Researcher: The target is a fragment of Arabidopsis phytochrome C (UniProt P14714): YLRHEVKDPEKAISFLQDLLHSSGLSEDQKRLLRTSVLCREQLAKVISDSDIEGIEEGYVELDCSEFGLQESLEAVVKQVMELSIERKVQISCDYPQEVSSMRLYGDNLRLQQILSETLLSSIRFTPALRGLCVSFKVIARIEAIGKRMKRVELEFRIIHPAPGLPEDLVREMFQPLRKGTSREGLGLHITQKLVKLMERGTLRYLRESEMSAFVILTEFPLI

The starting antibody Fv, with each chain numbered sequentially, is: VH: QVQLVQSGAEVKKPGASVKVSCKASGYFFTSYGIHWVRQAPGQGLEWMGWISPYSGNTNYAQKVQGRVTMTADTSTSTAYMDLRSLRSDDTAVYYCARSDYMWGMDVWGQGTTVTVSS VL: DIVMTQTPLSLSVTPGQPASISCKSSQSLLHSEGKTYLYWYLQKPGQPPQLLIYQVSNRFSGVPDRFSGSGSGTDFTLKISRVEAEDVGIYYCMQGTEWPWTFGQGTKVEIK

Modeller: All structures and outcomes here are computed, and none is measured.

Researcher: The first trial is VH Tyr54→Ile + VL Gly96→Trp. What happens?

Modeller: VH Tyr54 rests against target Phe125, Pro166 and Leu169, while VL Gly96 grazes target Arg171. The pair is predicted to be very damaging, with no reliable placement on the target. Lost aromatic packing or crowding by tryptophan could be responsible.

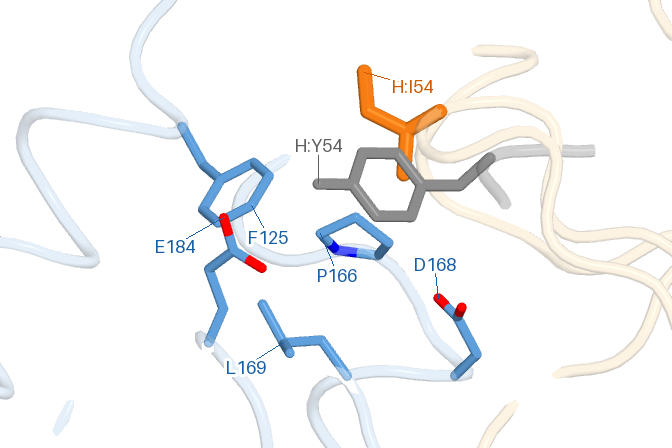
VH Tyr54→Ile near target Phe125, Pro166 and Leu169, with the old side chain gray, the new one orange and target residues blue. These views use one predicted model apiece and draw its polar contacts as dashes; the description keeps to bonds found in a majority of the models.

Researcher: What about VH Trp50→His + VL Trp101→Glu?

Modeller: VH Trp50 hydrogen-bonds to target Glu167 and lies against Asp168; VL Trp101 just reaches target Arg171. This variant is a poorer predicted binder than the start. Its pose is uncertain, and either tryptophan's loss might matter.

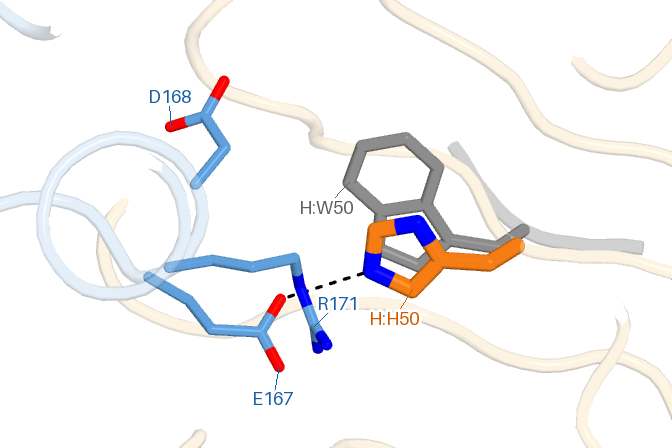
VH Trp50→His beside target Glu167, Asp168 and Arg171.

Researcher: And VL Lys35→Asn + VL Trp101→Tyr?

Modeller: VL Lys35 has no stable target contact, and VL Trp101 only brushes target Arg171. The variant is predicted to bind much more tightly and becomes the reference, the design carried forward. VL Tyr101 hydrogen-bonds to target Arg171, which VH Trp50 now also contacts, though VL Glu33 loses its salt bridge to target Lys196. The hydroxyl may help position the arginine. VL Asn35 makes no lasting contact, but neither mutation can take sole credit.

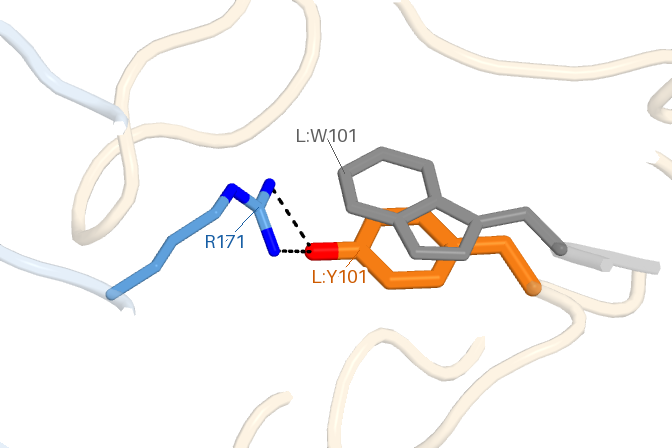
VL Trp101→Tyr beside target Arg171.

Researcher: From there, how does VH Asn57→His + VL Asn35→Lys fare?

Modeller: VH Asn57 hydrogen-bonds to target Asp168, while VL Asn35 has no regular partner on the target. By the model, this variant is far less likely to bind, and it has no dependable pose. Histidine may break that bond, but the restored lysine could also contribute.

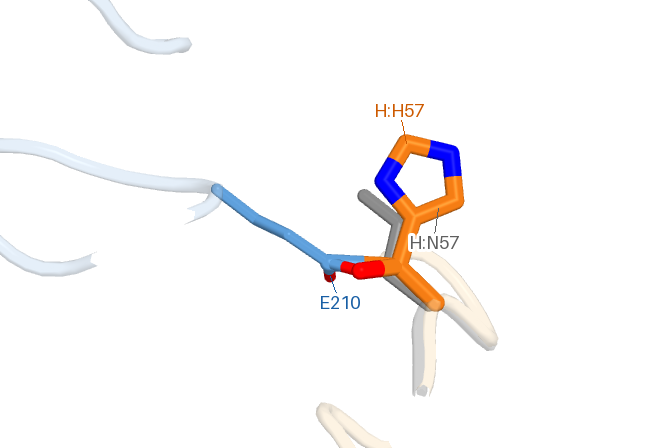
VH Asn57→His near target Glu210, with the old binder overlaid on the new pose.

Researcher: What of VH Tyr101→His + VL Asn35→Lys?

Modeller: VH Tyr101, in CDR-H3, lies against target Val170, Arg171 and Phe174 and hydrogen-bonds to Gln175. The pair is expected to hurt badly, and no convincing complex emerges. A smaller, more polar ring may cover this partly hydrophobic helix poorly, though its effect is not isolated.

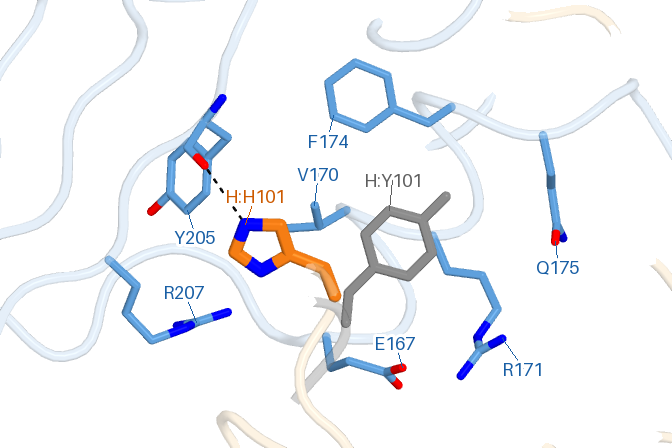
VH Tyr101→His among target Val170, Arg171, Phe174 and Gln175.

Researcher: And VL Glu33→Asp + VL Asn35→Lys?

Modeller: Both sit in CDR-L1, where Glu33 touches target Phe174 and Asn35 has no consistent contact. Predicted binding is much weaker, with the pose unresolved. Aspartate may be too short, but all three variants restoring VL Lys35 fare badly, so lysine itself may be unfavorable for reasons the contacts do not show.

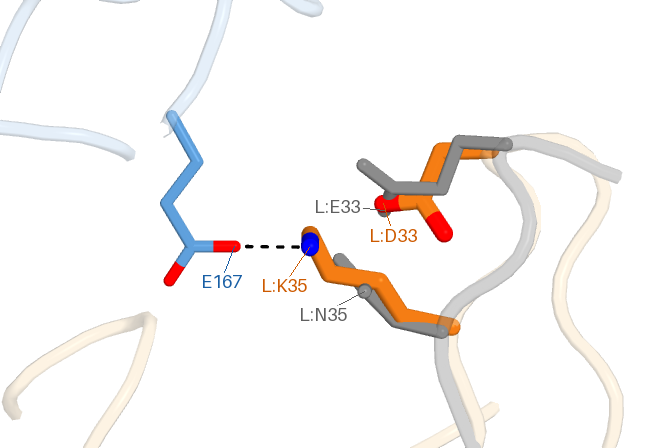
VL Glu33→Asp + VL Asn35→Lys with target Glu167, the old binder overlaid on the new pose.

Researcher: What does VL Gln55→Met do?

Modeller: This CDR-L2 glutamine has no persistent target contact. The mutation is predicted to be tolerated, without a clear gain, so the reference stays. Methionine does not engage the target either, although a few VH contacts shift.

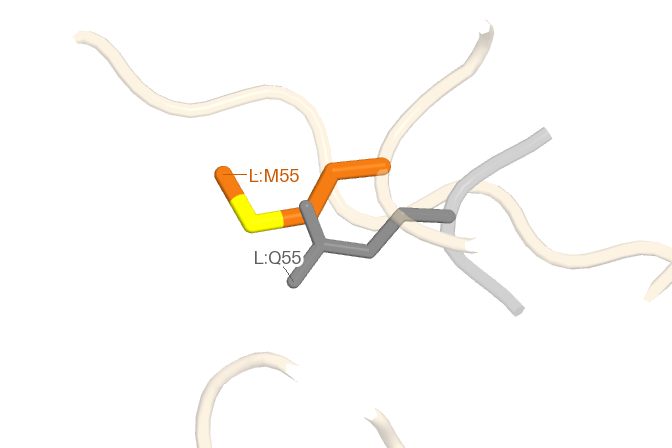
VL Gln55→Met, with no target residue close enough to draw.

Researcher: And VL Gln55→Glu?

Modeller: Replacing the same unengaged glutamine this way is predicted to be advantageous, and the variant becomes the reference. VL Glu55 lightly touches target Arg204. Since neutral methionine brings no gain, charge attraction is a plausible reason.

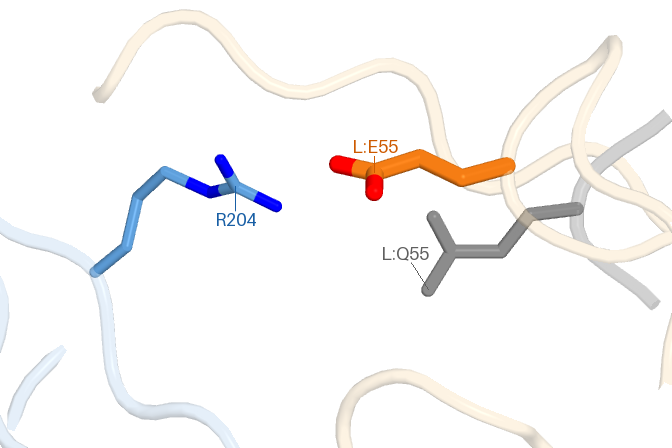
VL Gln55→Glu beside target Arg204.

Researcher: How about VH Trp50→Asp?

Modeller: This CDR-H2 tryptophan hydrogen-bonds to target Glu167 and presses against Asp168 and Arg171. The variant is a far poorer predicted binder, with no trustworthy pose. Aspartate probably sacrifices packing while putting negative charge beside two target carboxylates.

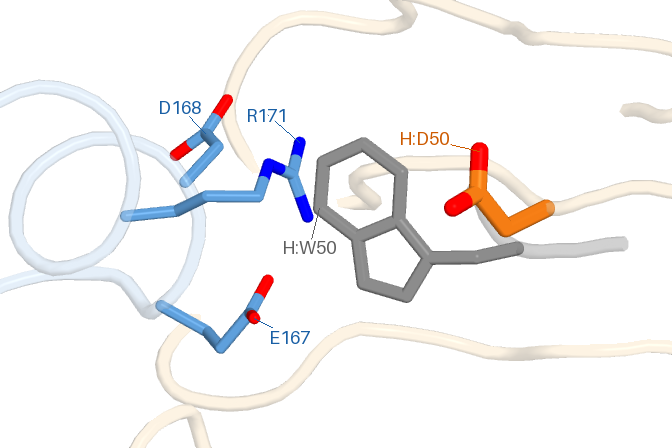
VH Trp50→Asp beside target Glu167, Asp168 and Arg171.

Researcher: What happens with VH Tyr101→Phe?

Modeller: In this reference, the tyrosine contacts target Val170, Arg171 and Phe174. Removing its hydroxyl is predicted to be severely damaging and leaves the placement uncertain. The hydrogen bond to target Gln175 seen earlier hints at a polar role, but this reference lacks it, so the contacts do not fully explain the loss.

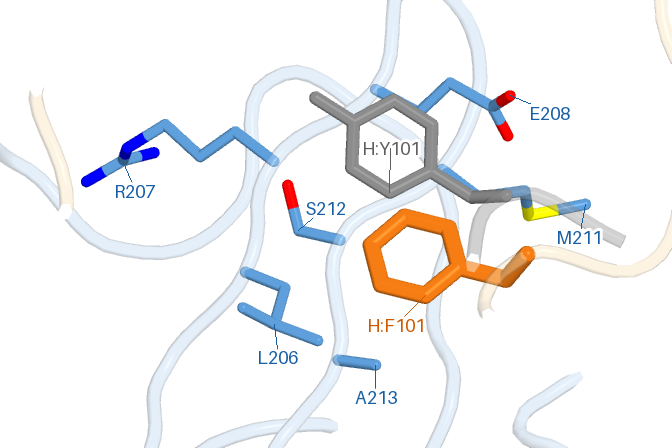
VH Tyr101→Phe near target Leu206, Arg207 and Glu208, with the old binder overlaid on the new pose.

Researcher: And its neighbor, VH Met102→Tyr?

Modeller: The methionine only skims target Tyr205. This mutation is expected to help and joins the reference. VH Tyr102 lies against target Arg204 and Tyr205 and hydrogen-bonds to the latter's backbone. VH Tyr101 and VL His31 gain hydrogen bonds to target Gln175, while VH Ser31 loses contact with target Pro163. A broad ring with a polar tip seems to suit this strand.

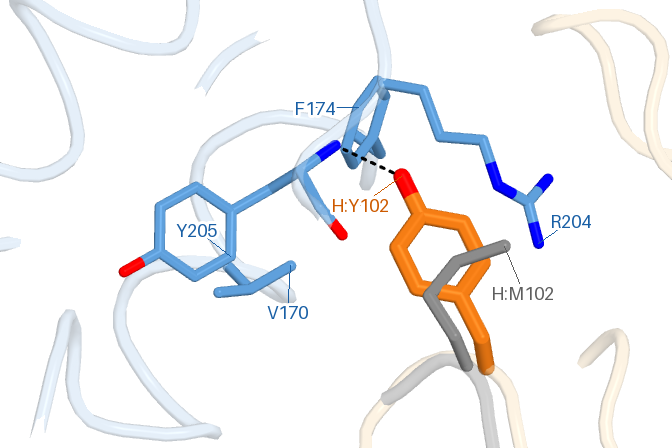
VH Met102→Tyr among target Val170, Phe174, Arg204 and Tyr205.

Researcher: What does VH Trp50→Gln give?

Modeller: The tryptophan still spans target Glu167, Asp168 and Arg171. With glutamine, the design is predicted to bind more weakly. It scarcely reaches target Glu167, and VH Asn57, Ser99 and Tyr101 lose their hydrogen bonds to the target. Since a neutral replacement also hurts, the large ring probably supports the surrounding network.

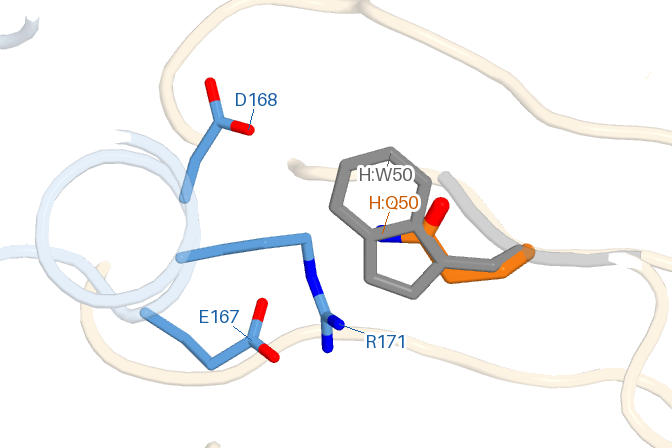
VH Trp50→Gln beside target Glu167, Asp168 and Arg171.

Researcher: How does VH Tyr102→Glu compare?

Modeller: The tyrosine contacts target Arg204 and Tyr205, including that backbone bond. Glutamate is predicted to be tolerated, about level with the reference, and is not kept. It forms a salt bridge with target Arg204, while VL Glu55 loses the one it has in the reference. The arginine appears to swap partners.

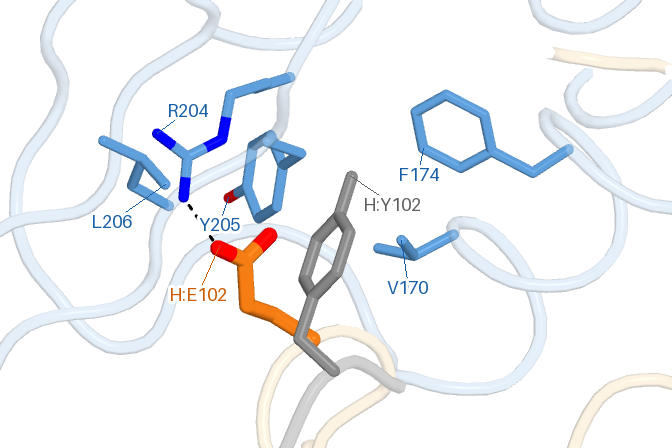
VH Tyr102→Glu near target Phe174, Arg204 and Tyr205.

Researcher: And VH Tyr102→Lys?

Modeller: This replaces the same ring against target Arg204 and Tyr205. The model makes binding far less likely. Lysine finds no stable contact, and despite some new packing by CDR-H1, contacts from VH Tyr32, Trp50 and Asn57 to target Arg207, Arg171 and Asp168, respectively, disappear. Because glutamate is tolerated, repulsion from target Arg204 is a likelier cause than loss of the ring alone.

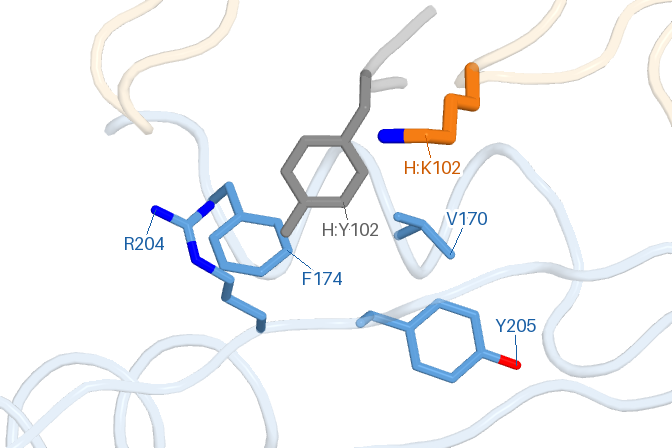
VH Tyr102→Lys near target Phe174, Arg204 and Tyr205.

Researcher: Which design comes out best overall?

Modeller: The one carrying VH Met102→Tyr + VL Lys35→Asn + VL Gln55→Glu + VL Trp101→Tyr. It is a far better predicted binder than the start, with a confidently modelled interface. Its sequence is: VH: QVQLVQSGAEVKKPGASVKVSCKASGYFFTSYGIHWVRQAPGQGLEWMGWISPYSGNTNYAQKVQGRVTMTADTSTSTAYMDLRSLRSDDTAVYYCARSDYYWGMDVWGQGTTVTVSS VL: DIVMTQTPLSLSVTPGQPASISCKSSQSLLHSEGNTYLYWYLQKPGQPPQLLIYEVSNRFSGVPDRFSGSGSGTDFTLKISRVEAEDVGIYYCMQGTEWPYTFGQGTKVEIK

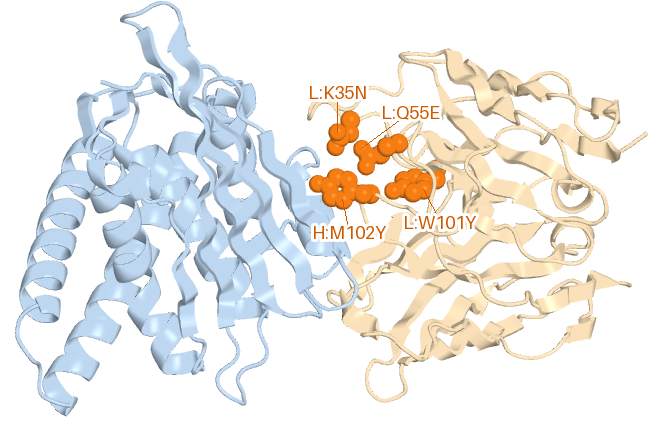
The final complex, with the target pale blue, the binder pale orange and side chains differing from the start as orange spheres.

Researcher: What does this target want from a binder?

Modeller: The predictions favor aromatic side chains on and around the target helix spanning Glu167 to Phe174: tryptophan at VH 50 and tyrosines at VH 54, VH 101 and VL 101. Small polar residues, VH Ser55, Asn57 and Ser99, supply hydrogen bonds to target Glu167 and Asp168.

Along the target strand bearing Arg204 and Arg207, they favor acidic partners at VL 55 and VH 100, with tyrosine or glutamate at VH 102. They disfavor lysine at VH 102, smaller polar or acidic residues at VH 50, and even phenylalanine at VH 101. Asparagine also looks preferable to lysine at VL 35, though the evidence there, as at VH 54 and VL 101, comes only from paired mutations.